Engineer: The target is a flavodoxin-like domain-containing protein from Planctomycetota: MKTGVIVLAHGSKVKSGNEGLFKVAEMLRAMGKWDMVDPCFLQLAQPRFTDVVKNTVEKGVKRIVVMPLLLFSGNHVIKDIPDEIEGEKKKYPEVEFFYASSLGADERIAQIAADRIDEAMNY

The starting binder is a nanobody: QVQLQESGGGLVQPGGSLRLSCAASGSVSDINTMGWYRQPPGKQREWVATISSGGYTAYADSVKGRFAISRDNAKNTVYLQMNDLKPEDTAVYYCNAYAGFTESWGQGTQVTVSS

Computed backbone of the complex, before any changes:
Amino acid sequence: MKTGVIVLAHGSKVKSGNEGLFKVAEMLRAMGKWDMVDPCFLQLAQPRFTDVVKNTVEKGVKRIVVMPLLLFSGNHVIKDIPDEIEGEKKKYPEVEFFYASSLGADERIAQIAADRIDEAMNY
Amino acid sequence: QVQLQESGGGLVQPGGSLRLSCAASGSVSDINTMGWYRQPPGKQREWVATISSGGYTAYADSVKGRFAISRDNAKNTVYLQMNDLKPEDTAVYYCNAYAGFTESWGQGTQVTVSS
Repeated sequence: MKTGVIVLAHGSKVKSGNEGLFKVAEMLRAMGKWDMVDPCFLQLAQPRFTDVVKNTVEKGVKRIVVMPLLLFSGNHVIKDIPDEIEGEKKKYPEVEFFYASSLGADERIAQIAADRIDEAMNY
Repeated sequence: QVQLQESGGGLVQPGGSLRLSCAASGSVSDINTMGWYRQPPGKQREWVATISSGGYTAYADSVKGRFAISRDNAKNTVYLQMNDLKPEDTAVYYCNAYAGFTESWGQGTQVTVSS
């Protein structure tokens, strides 16, 4: 059974605010663990969540994991994304949708922050 | 407002190539993602490819390896190089751009791949 990963952000009108999602999606794809890995946005940037779901389903994927690239569980994680997923479930009842947790508090996140702190001091 | 104008469509044999261009004008300083959609005969418009302002790309699986999206930010122009064209690629191709909160569409350019 093929598994597709959709890496999702809300979208930003600020140009630089959207670049990270594309880059992380490329990194996840390079791991080679899933049959498809694609980025998408809920709004304000392309590709849209609904466009990418359609593309994934048309490739014959029956299992979709939605991965919110968000640090914490704000309104997007709790309401907006689940609402969008419910809409797609009704549209594609033959597809299993899984909703991954946000990144959250993790030692690897703290290490990234430590690296950024050191970089700011020119280490 | 951003205005988008496509060009480069035409008639081509299967296996051939075309290069589409889309020039943006108007309030172009806010342009974020640009991309291409297509509408095959009798079907709904579908996403084809996207390019971010920093040059990151995403493609519909049906065109991966055959199509290449690129952009010239100085000219506010996005390109779609279409190689190994197939009859199923026949469609009107639409340019799309986000600028600030606004999504803009071009008028479309016809691509016909005859078998």

How does it sit?

Analyst: Every structure and binding effect here is a computational judgment from a modelled interface, not a measurement. Numbering is sequential along each chain, not by an antibody scheme.

The binder's CDR1 touches the target's loops at Lys15 and Gln46, while CDR2 lies against a helix bearing Glu19, Phe22, Lys23 and Glu26. CDR3 covers the target's Lys13 and its loop from Leu44 to Arg48. Framework residues Tyr37, Trp47 and Asp61 meet another target helix, at Asp51, Asn55 and Lys59.

Engineer: Judge the E103Y mutant: does predicted binding drop?

Analyst: Yes, steeply. Glu103, in the binder's CDR3, has no steady target contact, yet with tyrosine there the complex cannot be placed reliably. The contacts don't explain this, and the starting design remains the running best.

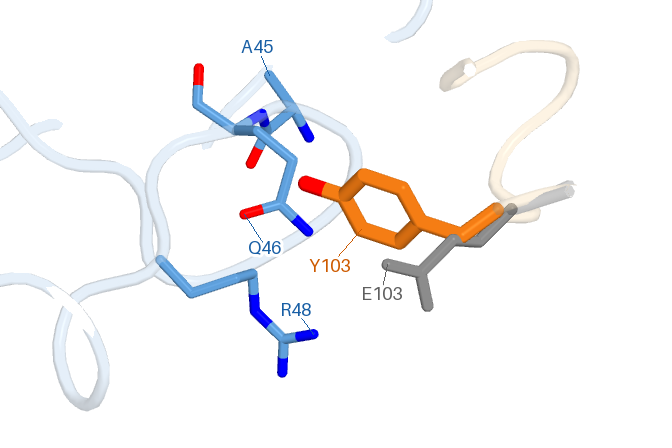
E103Y overlaid on the earlier pose, with the old side chain gray, the new one orange, and target Ala45, Gln46 and Arg48 blue. Dashes in these pictures mark polar contacts in a single prediction; the text counts only contacts that most of the models share.

Engineer: Does Y56D with E103G lose or gain affinity against the running best?

Analyst: It is predicted to lose a great deal, and no dependable pose emerges. The binder's Tyr56, in CDR2, rests on target Phe22, Lys23 and Glu26, a surface aspartate is probably too small to cover. Glycine also removes the side chain at 103, so the blame can't be assigned.

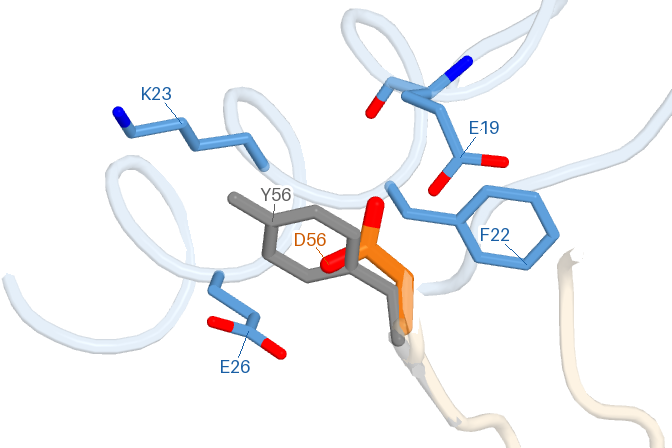
Y56D overlaid on the earlier pose near target Glu19, Phe22, Lys23 and Glu26.

Engineer: Is S53D with Y98F tolerated?

Analyst: Yes, and predicted affinity improves. In CDR2, Asp53 gives up serine's side-chain hydrogen bond to target Glu19 but keeps the backbone bond and stays against Lys15, whose positive charge may suit it. In CDR3, Phe98 loses tyrosine's hydrogen bond to target Arg48 while still covering Leu44, Ala45 and Gln46. Either could account for the gain, and both carry forward.

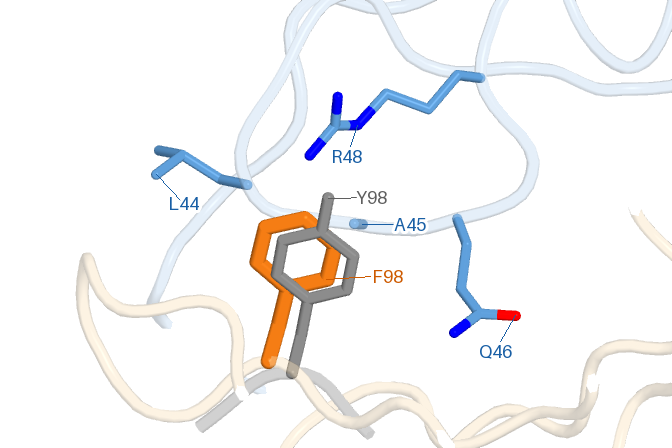
Y98F beside target Leu44, Ala45, Gln46 and Arg48.

Engineer: Does N32D weaken binding?

Analyst: No, predicted binding climbs. This CDR1 residue stays against target Lys15 and trades a hydrogen bond to Ser12's backbone for bonds to Ser16's backbone and Asn18. The binder's Ile31 and Asp53 also gain bonds, to Lys15 and Ser16. That richer network seems to outweigh having target Glu19's like charge nearby. This is the new running best.

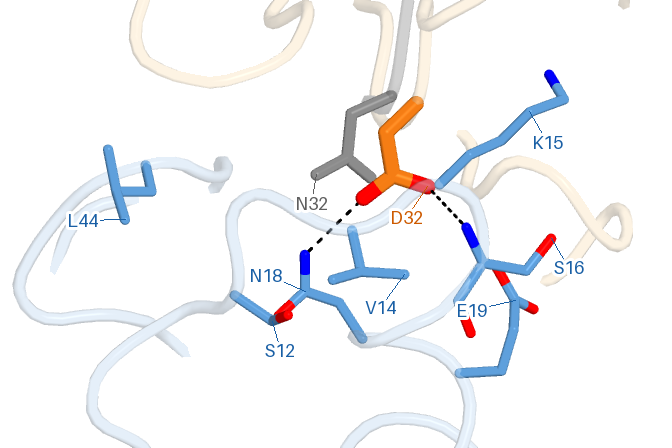
N32D among target Ser12, Lys15, Ser16, Asn18 and Glu19.

Engineer: Which way does affinity move with T50L and S52H?

Analyst: Far down, in the prediction, with no trustworthy pose. In CDR2, Thr50 hydrogen-bonds to target Gln46 and touches Phe22 and Pro47, while Ser52 bonds to Glu19 and touches Phe22. Both replacements add bulk and remove a hydroxyl, so crowding or lost bonds could be responsible.

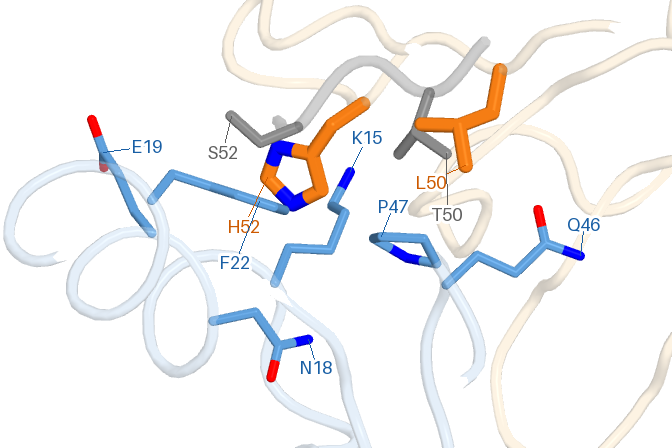
T50L and S52H near target Glu19, Phe22, Gln46 and Pro47.

Engineer: Can the binder take Y56R without losing affinity?

Analyst: No, the predicted loss is large and the placement becomes uncertain. Arginine might in principle pair with target Glu26, but it would also approach Lys23 and take the aromatic ring away from Phe22. This lone replacement suggests that tyrosine's broad, uncharged face matters here.

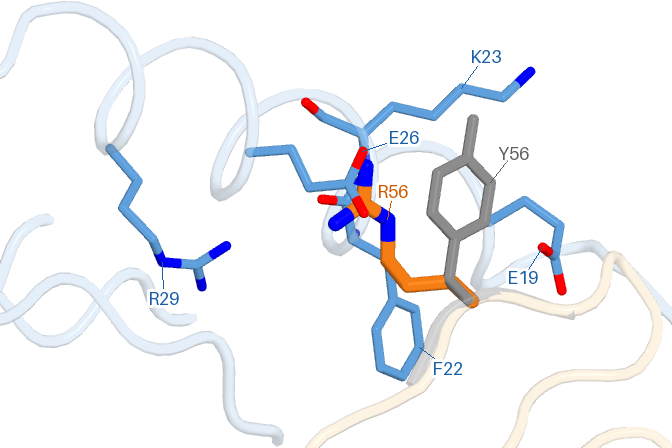
Y56R overlaid on the earlier pose near target Phe22, Lys23, Glu26 and Arg29.

Engineer: Judge the reversion D53S: does binding fall?

Analyst: Yes, it is predicted to fall. In the running best, Asp53 lies against target Lys15 and forms a salt bridge with it. Serine hydrogen-bonds to Ser16 and Glu19 but loses that pairing, and the binder's backbone bond to Lys15 moves from Ile31 to Ser29. The negative charge appears to be worth more than the extra hydrogen bond.

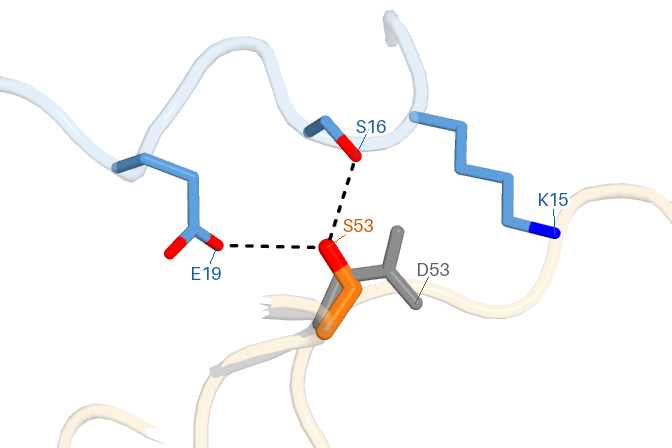
D53S beside target Lys15, Ser16 and Glu19.

Engineer: Is G100L a gain or a loss?

Analyst: A predicted loss. Gly100, in CDR3, only grazes target Lys13 and Leu44, and leucine does no more. Meanwhile the binder's neighboring Phe101 comes off Leu44. Glycine may allow a loop shape that leucine disturbs.

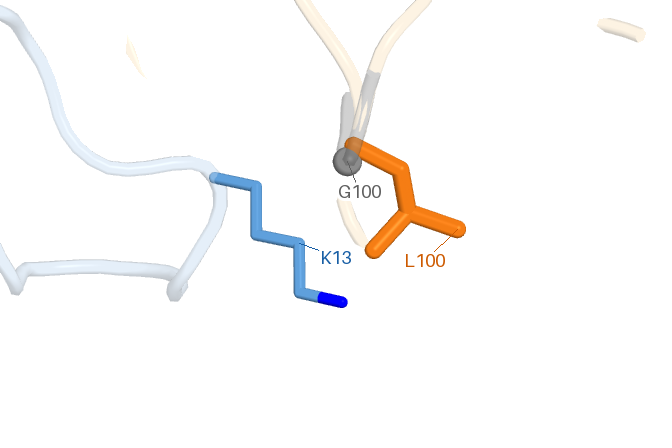
G100L near target Lys13.

Engineer: Does affinity survive F98D with E103Q?

Analyst: No, predicted affinity collapses, and no convincing pose remains. Aspartate puts a charge where the binder's Phe98 covers target Leu44, Ala45 and Gln46. Glutamine removes the charge from Glu103, which in the running best forms a salt bridge with target Arg48. Either could be costly.

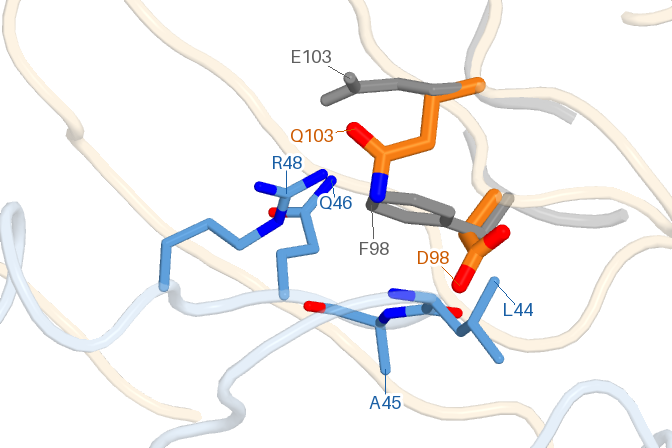
F98D and E103Q overlaid on the earlier pose by target Leu44, Ala45, Gln46 and Arg48.

Engineer: Does binding drop with S52T and D53E?

Analyst: Yes, computed binding drops. The binder's Glu53 keeps the salt bridge to target Lys15 and the bond to Ser16, but loses the backbone bond to Glu19. Thr52 touches Glu19 and Phe22 without serine's hydrogen bond. Both replacements are conservative, yet together they apparently spoil the fit around Glu19.

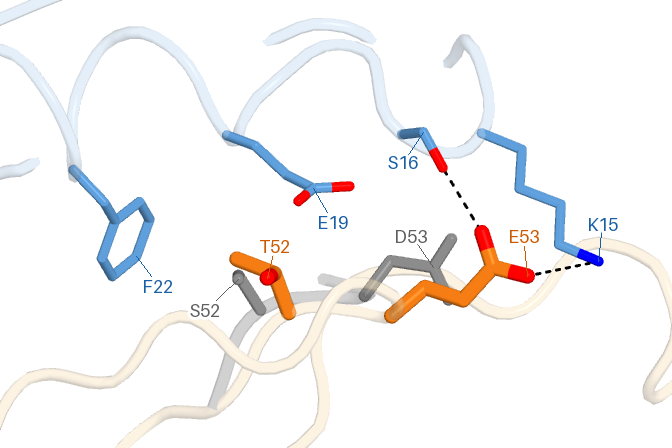
S52T and D53E beside target Lys15, Ser16, Glu19 and Phe22.

Engineer: Does Y56D with F101A gain or lose affinity?

Analyst: It is expected to lose heavily. Neither new residue holds a steady contact, so the binder gives up Tyr56's packing on the target helix and Phe101's on target Lys13 and Leu44. The bonds from its Asp32 and Asp53 to target Ser16 vanish too, suggesting that shrinking both rings loosens the wider interface.

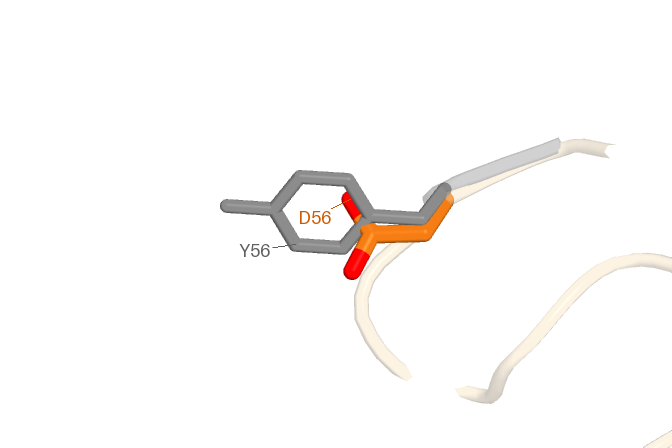
Y56D with the old binder laid onto the new pose, where no target residue is close enough to draw.

Engineer: Is Y56L with F98Q tolerated?

Analyst: No, predicted affinity is lost. The binder's Leu56 still touches target Phe22 and Lys23 but misses Glu26. Gln98 keeps Leu44 and hydrogen-bonds to Arg48, while losing the packing on Ala45 and Gln46. The binder's Thr50 also loses its bond to Gln46. New contacts elsewhere apparently don't make up for these losses.

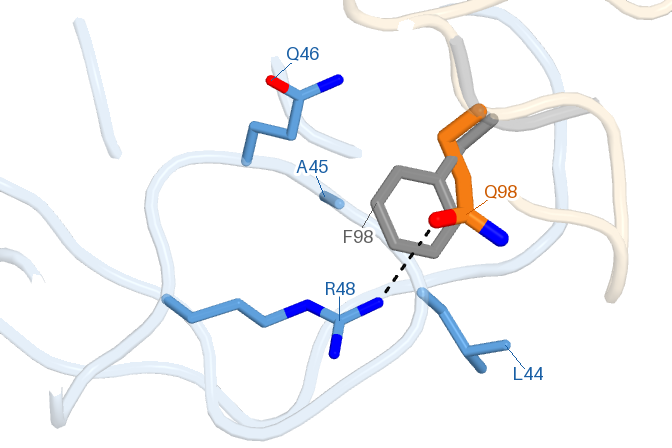
F98Q beside target Leu44, Ala45, Gln46 and Arg48.

Engineer: Judge G55S with Y56D: does binding weaken?

Analyst: Yes, sharply, by prediction. Gly55 in CDR2 just brushes target Glu19, and serine makes no lasting contact. Asp56 touches Phe22 and forms a salt bridge with Lys23, but it also sits near Glu19's like charge and misses Glu26. A new salt bridge doesn't guarantee a gain, though the serine may share the blame.

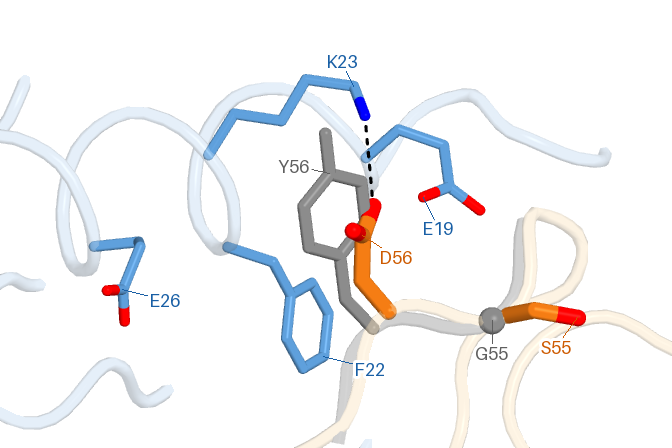
G55S and Y56D near target Glu19, Phe22, Lys23 and Glu26.

Engineer: Does affinity rise or fall with S29E and T50W?

Analyst: Predicted affinity plunges, and the binder has no reliable placement. Ser29 in CDR1 hardly meets target Lys15, whereas Thr50 sits against Phe22, Gln46 and Pro47. I suspect tryptophan is too large there, as leucine may be, but neither is tried alone.

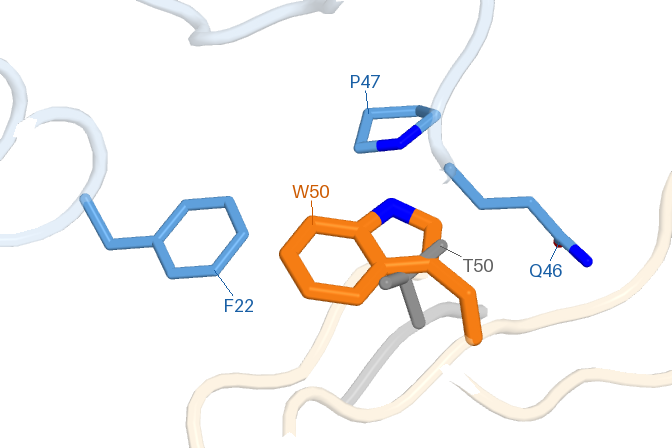
T50W near target Phe22, Gln46 and Pro47.

Engineer: Is T33Y accepted without loss of affinity?

Analyst: No, the computed loss is severe, with no credible pose. Thr33 in CDR1 touches target Phe22 and hydrogen-bonds to Gln46's backbone. Tyrosine probably can't fit between them, and its hydroxyl lies much farther from the main chain.

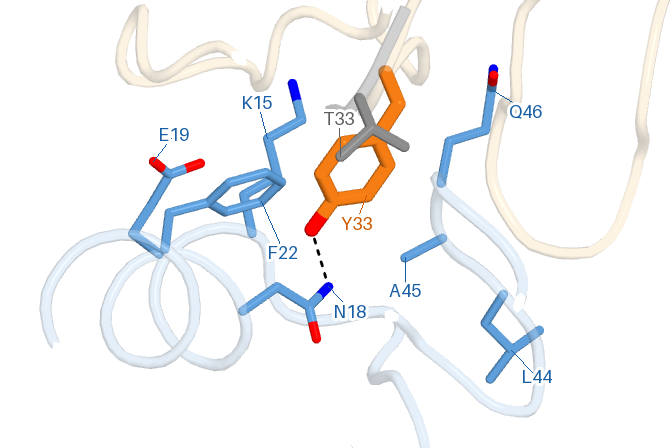
T33Y amid target Asn18, Glu19, Phe22, Leu44 and Gln46.

Engineer: Does T33S with F101R lower binding?

Analyst: Yes, predicted binding falls a long way. The binder's Ser33 keeps the bond to target Gln46 but, lacking threonine's methyl, leaves Phe22. Arg101 still lies against Lys13 and Leu44, now with a like charge near Lys13. The binder's Asp32 and Asp53 also lose their bonds to target Ser16. The two replacements' effects can't be separated.

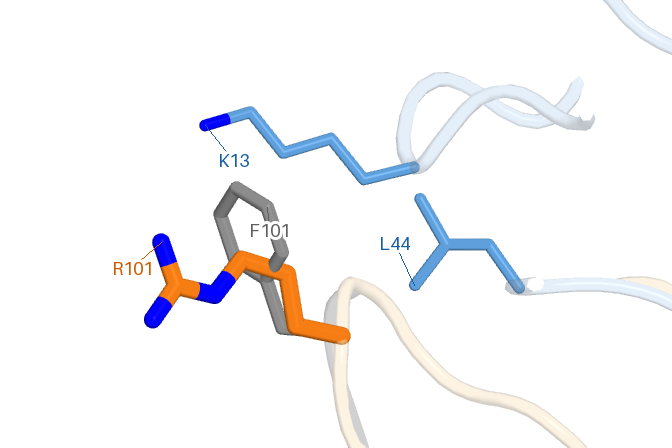
F101R beside target Lys13 and Leu44.

Engineer: Does N96T with F101K lose or gain affinity?

Analyst: It is predicted to gain. In CDR3, Thr96 keeps a side-chain hydrogen bond to target Gln46, though the backbone bond goes. Lys101 preserves the packing on Lys13 and Leu44, presumably through its carbon chain, despite the like charge. The binder's Glu103 gains a bond to Gln46, and its Tyr37 regains packing on target Asp51. Neither replacement earns sole credit, but the pair becomes the running best. It also cautions against blaming the Arg101 mutant's loss on charge alone.

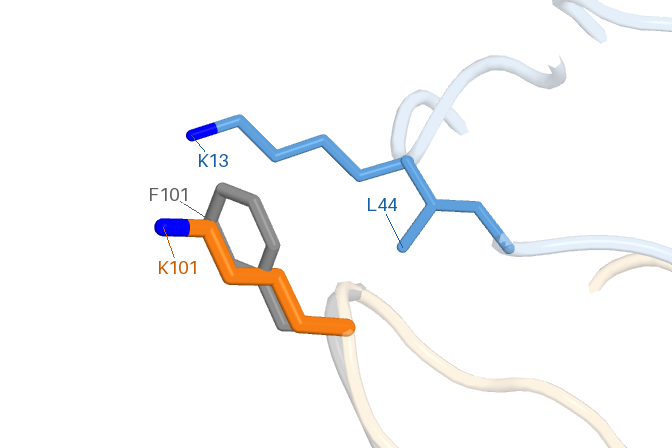
F101K beside target Lys13 and Leu44.

Engineer: Is A58Y with T102S tolerated?

Analyst: Yes, with predicted affinity about unchanged. In CDR2, Ala58 only skims target Pro47, while tyrosine reaches Phe22 and Pro39 and hydrogen-bonds to Glu26. Position 102 in CDR3 has no steady contact either way. The binder's Lys101 comes off target Leu44 and its Glu103 loses the Gln46 bond, which may cancel the gains. Neither replacement is kept.

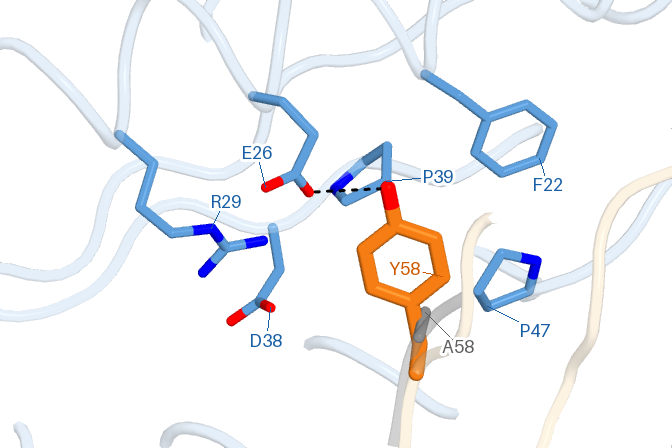
A58Y near target Phe22, Glu26, Pro39 and Pro47.

Engineer: Which design is best overall?

Analyst: The one carrying N32D, S53D, N96T, Y98F and F101K. It is predicted to bind far better than the start, with a confidently modelled interface. Its sequence is: QVQLQESGGGLVQPGGSLRLSCAASGSVSDIDTMGWYRQPPGKQREWVATISDGGYTAYADSVKGRFAISRDNAKNTVYLQMNDLKPEDTAVYYCTAFAGKTESWGQGTQVTVSS

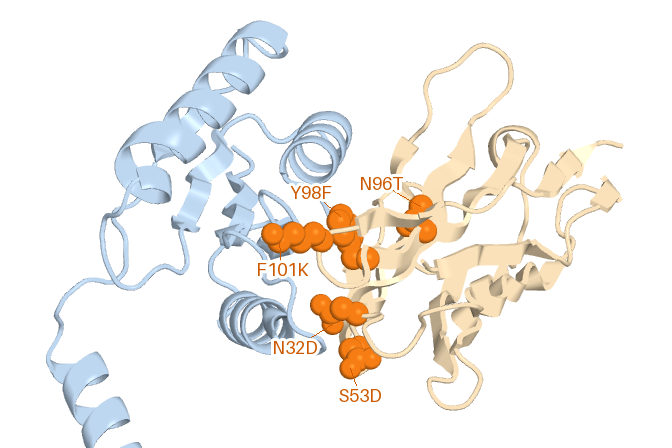
The final complex, with the target pale blue, the binder pale orange, and side chains that differ from the start as orange spheres.

Engineer: What does this target want from a binder?

Analyst: The predictions favor aspartates at binder positions 32 and 53, engaging the target loop around Lys15 and Ser16. They favor small hydroxyl-bearing residues, Thr33, Thr50 and Ser52, against target Glu19, Phe22 and Gln46, with Tyr56 spread across Phe22, Lys23 and Glu26.

In CDR3, they favor Phe98 over the target's Leu44 to Gln46, glycine at 100, Thr96 together with Lys101, and Glu103 near target Arg48. The binder's Tyr37, Trp47 and Asp61 hold the target helix from Asp51 to Lys59, although no replacement tests them.

They argue against bulk at binder positions 33, 50 and 52, charge at 56, polar substitutes at 98 and removing the acid at 103, with the caveat that much of this evidence comes from paired replacements. Added contacts appear to help most when the existing ones stay largely in place.